# Mutating an antibody Fv against a YdhG-like protein

The target was a YdhG-like domain-containing protein from Flavobacteriaceae.

Target sequence: MNNTDAFFEKQEEPNKSVFLFLKNFIHQYHSEITLHLKWGLPYFYFKGKPLCYLWKEKKTNEPYLSFAKGPYLHHPALIQGDRKIFKILPINPNQDINLKLIEEILDEAIKLY

Starting Fv, numbered sequentially along each chain: VH: QVQLQESGPGLVKPSETLSLTCTVSGFSDEFYFYHWVRQAPGKGLEWLGVINTDGATNYNTPFTSRLTISVDTSKNQFSLKLSSVTAADTAVYYCARDYDTAFAHWGQGTLVTVSS VL: EIVLTQSPDFQSVTPKEKVTITCRASQSVGNYLHWYQQKPDQSPKLLIKHASTLASGIPSRFSGSGSGTDFTLTINSLEAEDAATYYCQQTFGSHATFGQGTKLEIK

Backbone model:
């Protein structure tokens, strides 16, 4: 088991299922997307640059996707908050994942590269 | 172009919390990882942990129960808190920024002494 | 934890000589191995990144080689200013680790 697989296998439910699904979904979304573990976090790269990463909120433990080109992403579901360079898409682990929403954001994001 | 500068008290009593701040000049809108590293007198370098610009952290295993790293982008700062210190925590503390995992930018370091 | 073992711990060297320092990792780190120079009372300075790439502003007498588990830092013609402690660092895993250091002194 490589370091990336080990990260996903040790996540606790309900987040584990969400993380495993998003891992495969995003990795397969475009042939040029690669997955790397950087400092213990799973980052998706596109054309050698960070596209997004998977993590969870400290307070709520809820999953989110964080997108690297936040200022140039205008999808209304993305939240910037106090961030300068990232916008996040919160994922509710107790609901079906909204694939159309994620695809819309990924379509917008890869065009920036 | 980027410069890092550690600041904080140089003397901390045993059992208390060591608290340091790293101020980053030239703080960028781009994605970066920032690190804390320490060096006990006459000893080698010890990596403590990392934080990204979004606030996500990873800590070296021995420190997971005592270490907190945080970032405040409005002040161009990230910080370290190490709780329950002992004499073994006496060290020079460095902040650093990596580029593709290599630590190309370091602060000057600040000595923290843990003593009664 | 990935342990890095440097050799030697200490070396006393004559100017103009070739110096070789080795770093061995307990498991493969690919090319995620970096070298730093630290002079007394100074911050570490990046010398070599990713096993063999010379960092900006570093003299060409420094070079690095190796991959996987066995790495070498070479100083081809030692100068007096090269007296320092040298550290290797791996960054392949989730956590960084440093070697124990190699101190070079001038005879």
């Amino acid at each position: 088991m490589n370091n990336t697989d080990a990260f996903f296998e040790k996540q606790e439910e309900p987040n584990k299922s969400v993380f495993l699904f998003l891992k495969n979904f995003i990795h397969q979304y475009h042939s040029e997307i690669t997955l790397h573990l950087k400092w213990g976090l799973p980052y998706f790269y596109f054309k050698g640059k960070p596209l997004c990463y998977l993590w969870k909120e400290k307070k709520t433990n809820e999953p989110y996707l964080s997108f690297a080109k936040g200022p140039y992403l205008h999808h209304p579901a993305l939240i910037q908050g106090d961030r300068k360079i990232f916008k996040i898409l919160p994922i509710n682990p107790n609901q079906d994942i909204n694939l159309k929403l994620i695809e819309e954001i990924l379509d917008e994001a890869i065009k920036l590269y | 172009q980027v410069q890092l500068q550690e600041s904080g008290p140089g003397l901390v009593k045993p059992s208390e919390t060591l608290s340091l701040t790293c101020t980053v000049s030239g703080f960028s809108d781009e994605f970066y990882f920032y690190h804390w590293v320490r060096q006990a007198p006459g000893k080698g370098l010890e990596w403590l942990g990392v934080i990204n610009t979004d606030g996500a952290t990873n800590y070296n295993t021995p420190f997971t129960s005592r270490l907190t790293i945080s970032v405040d982008t409005s002040k161009n700062q990230f910080s370290l808190k190490l709780s329950s210190v002992t004499a073994a925590d006496t060290a020079v503390y460095y902040c650093a920024r990596d580029y593709d995992t290599a630590f190309a930018h370091w602060g000057q370091g600040t000595l923290v002494t843990v003593s009664s | 934890e990935i342990v890095l073992t440097q050799s030697p711990d200490f070396q006393s060297v004559t100017p103009k000589e070739k110096v070789t320092i080795t770093c061995r990792a307990s498991q493969s780190v690919g090319n995620y191995l970096h070298w730093y120079q630290q002079k007394p009372d100074q911050s570490p300075k990046l010398l070599i990144k990713h096993a063999s790439t010379l960092a900006s502003g570093i003299p060409s007498r420094f070079s690095g080689s190796g991959s996987g588990t066995d790495f070498t830092l070479t100083i081809n013609s030692l100068e007096a200013e090269d007296a320092a402690t040298y550290y290797c660092q791996q960054t392949f895993g989730s956590h960084a680790t440093f070697g124990q250091g190699t101190k070079l002194e001038i005879k």

All structures and changes in binding described here were predicted by computer rather than seen in an experiment.

## H:N52K and H:T101G

The heavy-chain mutations H:N52K and H:T101G gave a predicted loss. In the starting Fv, H:N52 in CDR-H2 hydrogen-bonded to Y43 and Y53 (target residues carry no prefix), while H:T101 in CDR-H3 lay against W39. The candidate could not be placed reliably on the target, so its contacts were unknown and neither mutation could be singled out. The starting Fv remained the parent, meaning the best design so far.

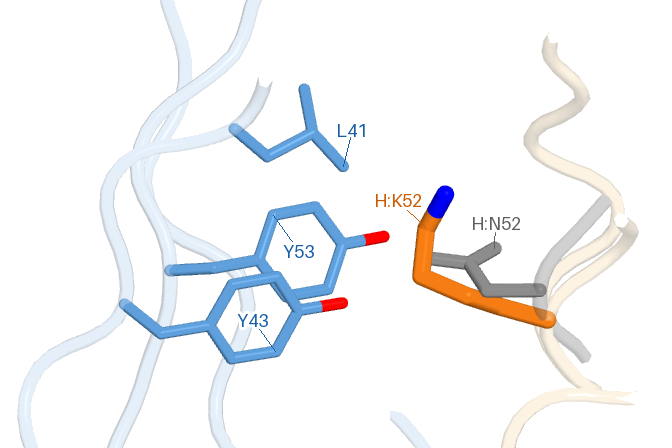
H:N52K near target L41, Y43 and Y53, with the old side chain gray, the new one orange and the target's residues blue. Dashes in these pictures mark polar contacts in a single prediction; the text follows the consensus of the predictions, so the two can differ.

## H:D29Y and H:D98Y

The calculation disfavored H:D29Y with H:D98Y. H:D29 in CDR-H1 had only grazed K84 and I85, whereas H:D98 in CDR-H3 both packed against W39 and hydrogen-bonded to it. No trustworthy binding geometry emerged. A bulky tyrosine may have crowded the tryptophan, though that mutation was never tested alone.

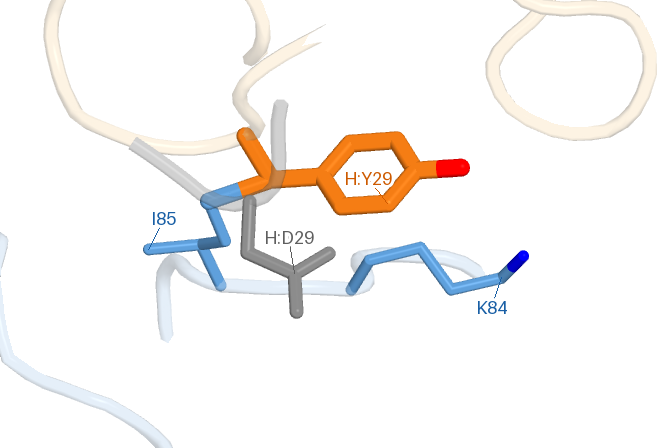
H:D29Y beside target K84 and I85.

## H:F33V, H:H35V and L:S94Q

With H:F33V, H:H35V and light-chain L:S94Q, the modelled interface deteriorated. In CDR-H1, H:F33 had rested against K38, W39 and Y43, and H:H35 against W39. L:S94 in CDR-L3 only brushed W39 and G40. The new complex was too uncertain to interpret, but replacing rings with short valines plausibly stripped away part of the pocket around W39.

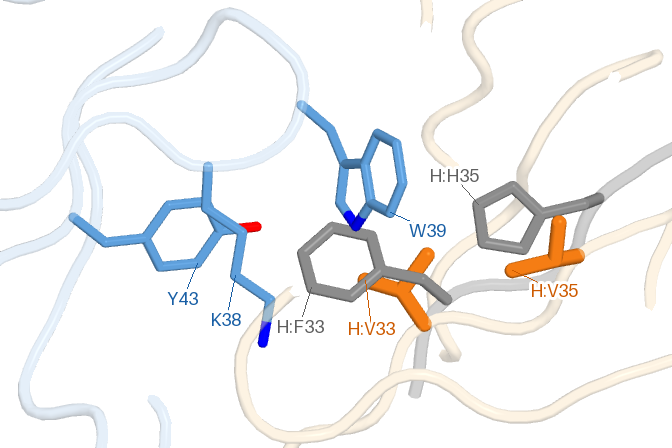
H:F33V and H:H35V with target K38, W39 and Y43.

## H:T53S and H:T101D

Combining H:T53S with H:T101D produced a predicted gain, and this candidate became the parent. In CDR-H2, H:T53 had scarcely reached I85, while the serine sat against F86. H:D101 traded the threonine's contact with W39 for a salt bridge to K38. Pairing a carboxylate with that lysine was an attractive explanation, but the serine may have contributed too.

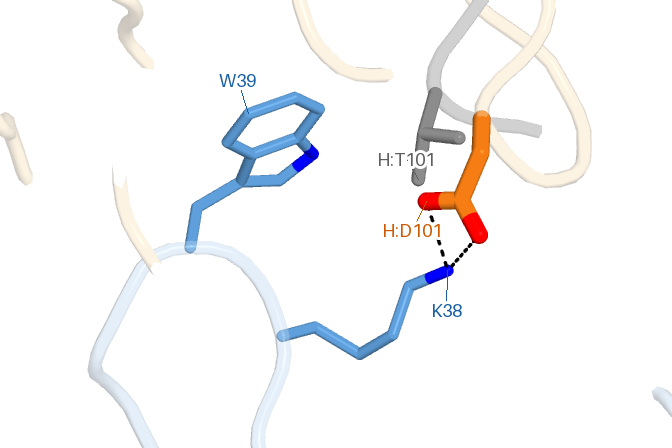
H:T101D next to target K38 and W39.

## H:S53Y

H:S53Y left the prediction about level, so the serine stayed. The tyrosine packed against I85 instead of F86. Nearby, H:F31 moved from Y43 and F86 to K49, and H:A56 picked up L41. The larger ring seemed to redistribute packing without adding to it overall.

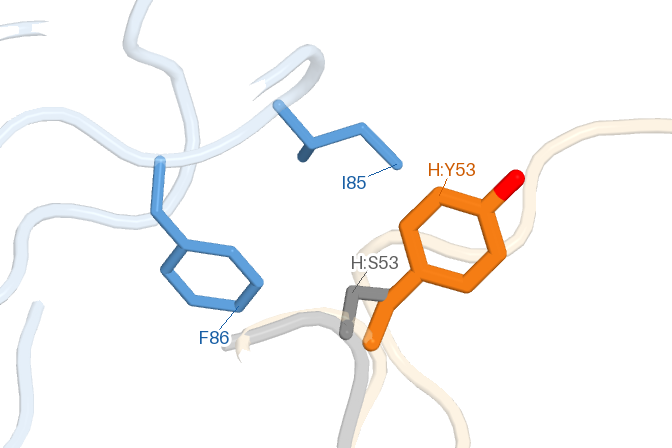
H:S53Y with target I85 and F86.

## H:E30Q and L:F92L

The pair H:E30Q and L:F92L was neutral in the calculation and was not kept. H:E30 in CDR-H1 had just skimmed I85, while glutamine hydrogen-bonded to the A68 backbone and lay against I85 and F86. In CDR-L3, leucine reached N3 where L:F92 had made no lasting contact. L:G93 and L:S94 also engaged W39, but H:F31 lost Y43 and F86, which may have offset the additions.

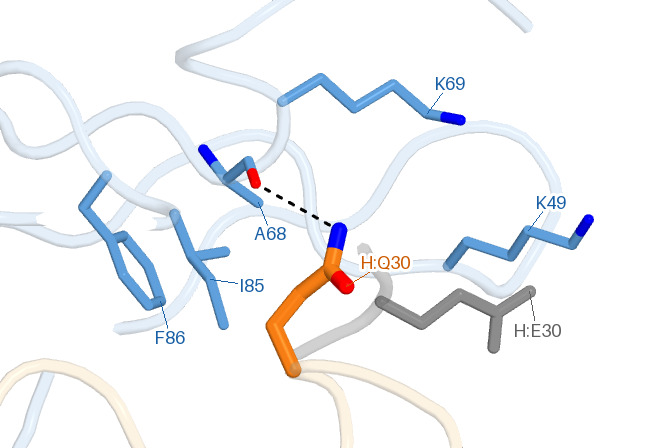
H:E30Q among target K49, A68, K69, I85 and F86.

## H:D54Y

H:D54Y brought a predicted loss. This CDR-H2 aspartate had hydrogen-bonded to Y53 and S66 and formed a salt bridge with R83. Tyrosine preserved the packing against Y53 and F86 but none of those polar interactions, suggesting that extra aromatic surface was a poor substitute for a compact carboxylate here.

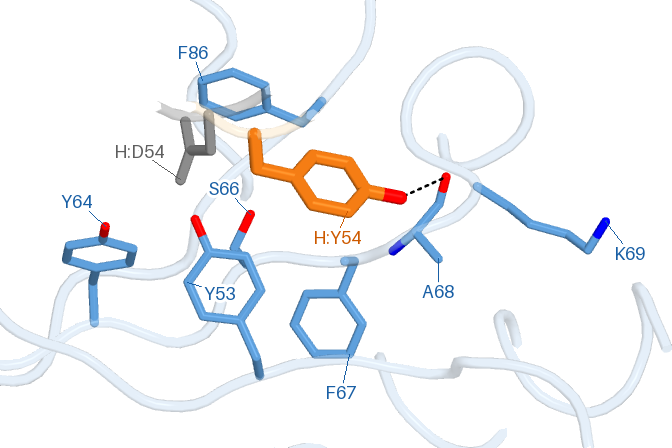
H:D54Y with nearby target residues including Y53, S66 and F86.

## H:N52Q

The modelled interface deteriorated with H:N52Q. Glutamine, one methylene longer, gave up the asparagine's hydrogen bonds to Y43 and Y53 and leaned on F86 instead. H:D54 also lost its salt bridge to R83, so the cost in this parent may have reflected a wider disturbance of CDR-H2.

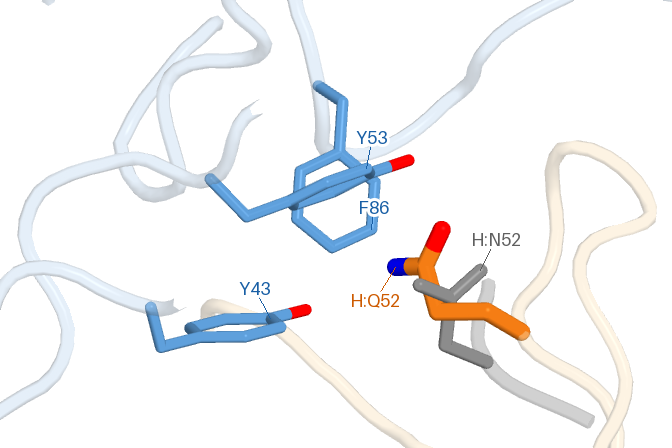
H:N52Q beside target Y43, Y53 and F86.

## L:H95R

L:H95R made no appreciable difference to the prediction, and the histidine was retained. Both side chains at this CDR-L3 position made only glancing contact with W39, and the added positive charge found no target partner.

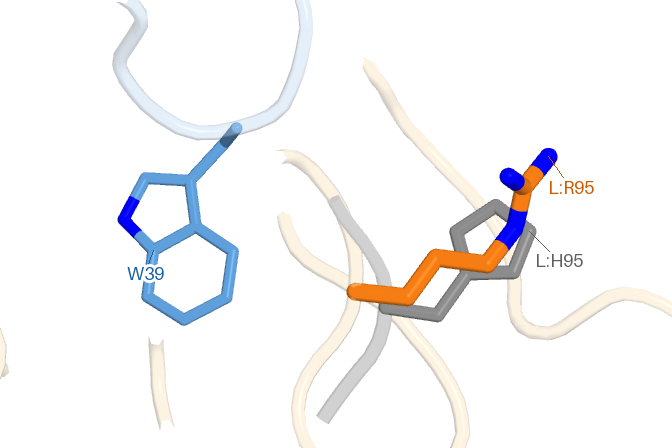
L:H95R near target W39.

## H:N58V

The calculation was indifferent to H:N58V, which was set aside. The CDR-H2 asparagine had hydrogen-bonded to the W39 backbone, while valine merely brushed W39, L41 and W55. Elsewhere, H:E30 gained packing with I85 and H:A56 with Y53, and H:F31 exchanged Y43 for A68. Either the hydrogen bond was worth little or these shifts compensated for it.

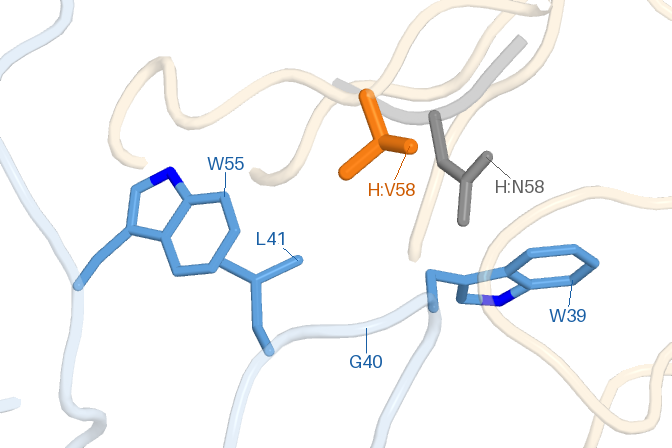
H:N58V with target W39, G40, L41 and W55.

## H:D101E

With H:D101E, the modelled interface held steady, and the parent kept its aspartate. Glutamate maintained the salt bridge to K38 and also lay against W39, while H:F31 reached A68 and H:A56 reached Y53. The extra packing brought no evident benefit, and either acid appeared able to serve the lysine.

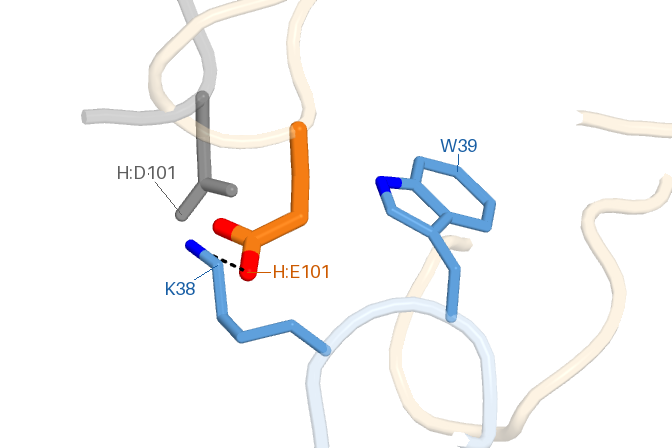
H:D101E beside target K38 and W39.

## H:A56V

H:A56V was favored by the calculation and carried forward. The CDR-H2 alanine had hardly reached L41, Y53 and W55, whereas valine packed against all of them. Its additional methyl groups probably filled a gap over this hydrophobic patch of the target's strands. As a lone mutation, it could take the credit for the predicted gain.

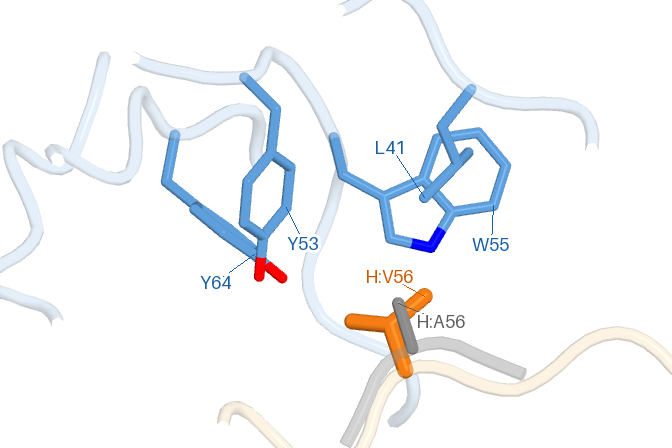
H:A56V with target L41, Y53, W55 and Y64.

## H:F31P

The modelled interface improved with H:F31P, giving a new parent. The CDR-H1 phenylalanine had contacted Y43, P50 and F86, and proline kept only P50 and F86, so the contacts did not explain the result. Proline restricts the backbone and might have steadied a useful loop shape, but that was conjecture.

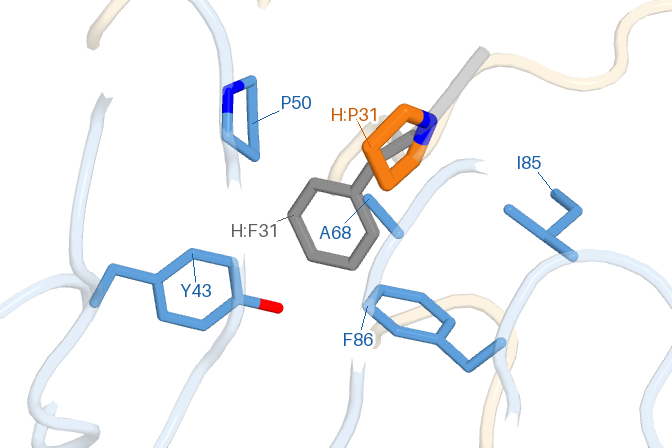
H:F31P among target Y43, P50, A68, I85 and F86.

## H:N52I

H:N52I yielded neither a predicted gain nor a loss and was not adopted. Isoleucine replaced the hydrogen bonds to Y43 and Y53 with nonpolar contact against Y53. Packing also lapsed between H:V56 and L41 and between H:D98 and W39. The tie suggested that the asparagine's hydrogen bonds were replaceable, at least in this parent.

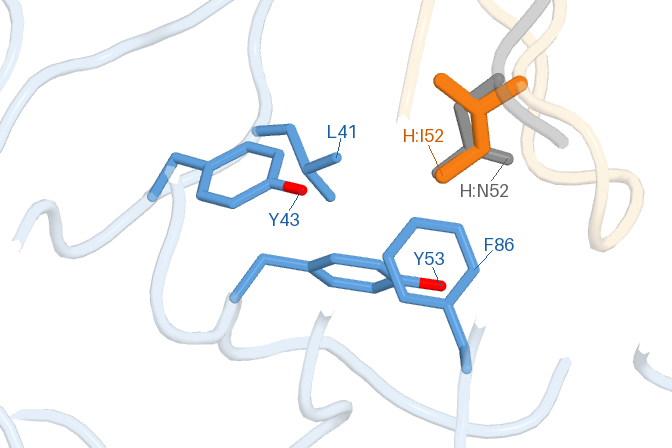
H:N52I near target L41, Y43, Y53 and F86.

## H:V50M

In the calculation, H:V50M roughly matched the parent, so valine remained. Both residues at this CDR-H2 position packed against W39, and the flexible methionine was apparently accommodated. H:F27 lost contact with K84 at no evident net cost.

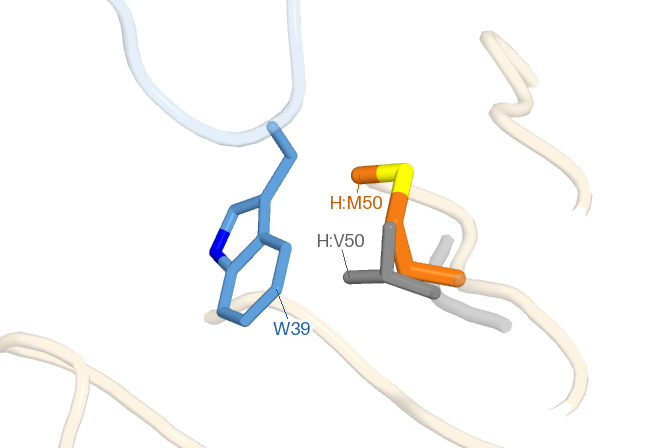
H:V50M beside target W39.

## H:N52Q, H:Y99D and L:F92N

Together, H:N52Q, H:Y99D and L:F92N gave a predicted gain and were kept. H:Q52 retained the hydrogen bond to Y43, lost the one to Y53, and packed against Y43 and F86. L:N92 preserved the backbone hydrogen bond that L:F92 made to N3 in this parent and added one through its side chain. Neither H:Y99 nor H:D99 in CDR-H3 touched the target consistently.

Elsewhere, H:F33 reached L41, H:D100 formed a salt bridge with K38, and L:G93 made a backbone-to-backbone hydrogen bond with W39. H:F27 lost K84, and H:D54 lost its hydrogen bond to S66. Because H:N52Q alone had been disfavored in an earlier parent, its companions may have outweighed it, or the changed surroundings may have suited it better.

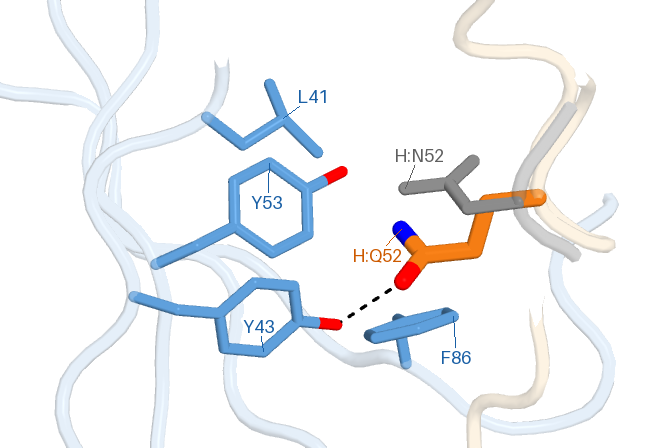
H:N52Q with target L41, Y43, Y53 and F86.

## The resulting Fv

That last candidate was the best overall, with a large predicted gain over the start. It carried H:F31P, H:N52Q, H:T53S, H:A56V, H:Y99D, H:T101D and L:F92N, and its interface was modelled with confidence.

Final sequences: VH: QVQLQESGPGLVKPSETLSLTCTVSGFSDEPYFYHWVRQAPGKGLEWLGVIQSDGVTNYNTPFTSRLTISVDTSKNQFSLKLSSVTAADTAVYYCARDDDDAFAHWGQGTLVTVSS VL: EIVLTQSPDFQSVTPKEKVTITCRASQSVGNYLHWYQQKPDQSPKLLIKHASTLASGIPSRFSGSGSGTDFTLTINSLEAEDAATYYCQQTNGSHATFGQGTKLEIK

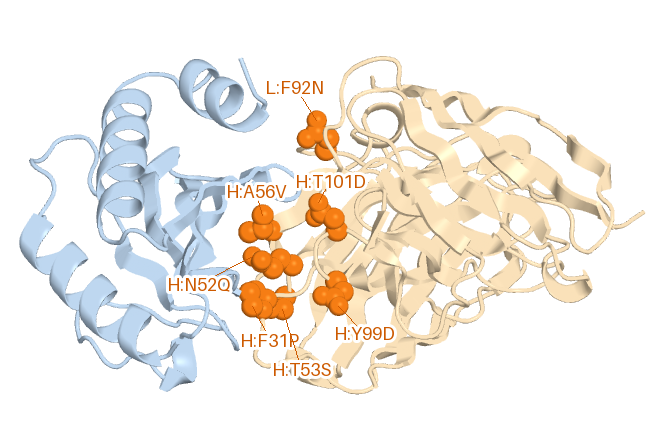
The whole final complex, with the target pale blue, the binder pale orange and the side chains that differ from the start shown as orange spheres.

## What this target wanted from a binder

The predictions favored a pocket around target W39, lined by H:F33, H:H35, H:W47, H:V50, H:F103, L:T91 and L:A96. H:D98 hydrogen-bonded to the tryptophan, while H:N58 and L:G93 held its backbone. The neighboring K38 paired with acids at H:100 and H:101, and aspartate and glutamate did about equally well at H:101.

The clearest single-mutation preferences were for valine over alanine at H:56, facing the hydrophobic L41 and W55, and for proline over phenylalanine at H:31, against P50 and F86. At H:54, an aspartate hydrogen-bonding to Y53 was preferred to tyrosine. H:52 depended on context, accepting an amide or isoleucine near the target's tyrosines. An amide at L:92 facing N3 was supported only as part of a combination.

The calculations argued against tyrosine at H:54 and against the combinations that shrank H:F33 and H:H35, put tyrosines at H:29 and H:98, or paired lysine at H:52 with glycine at H:101. Larger side chains at H:50, H:53 and L:95 offered no predicted advantage.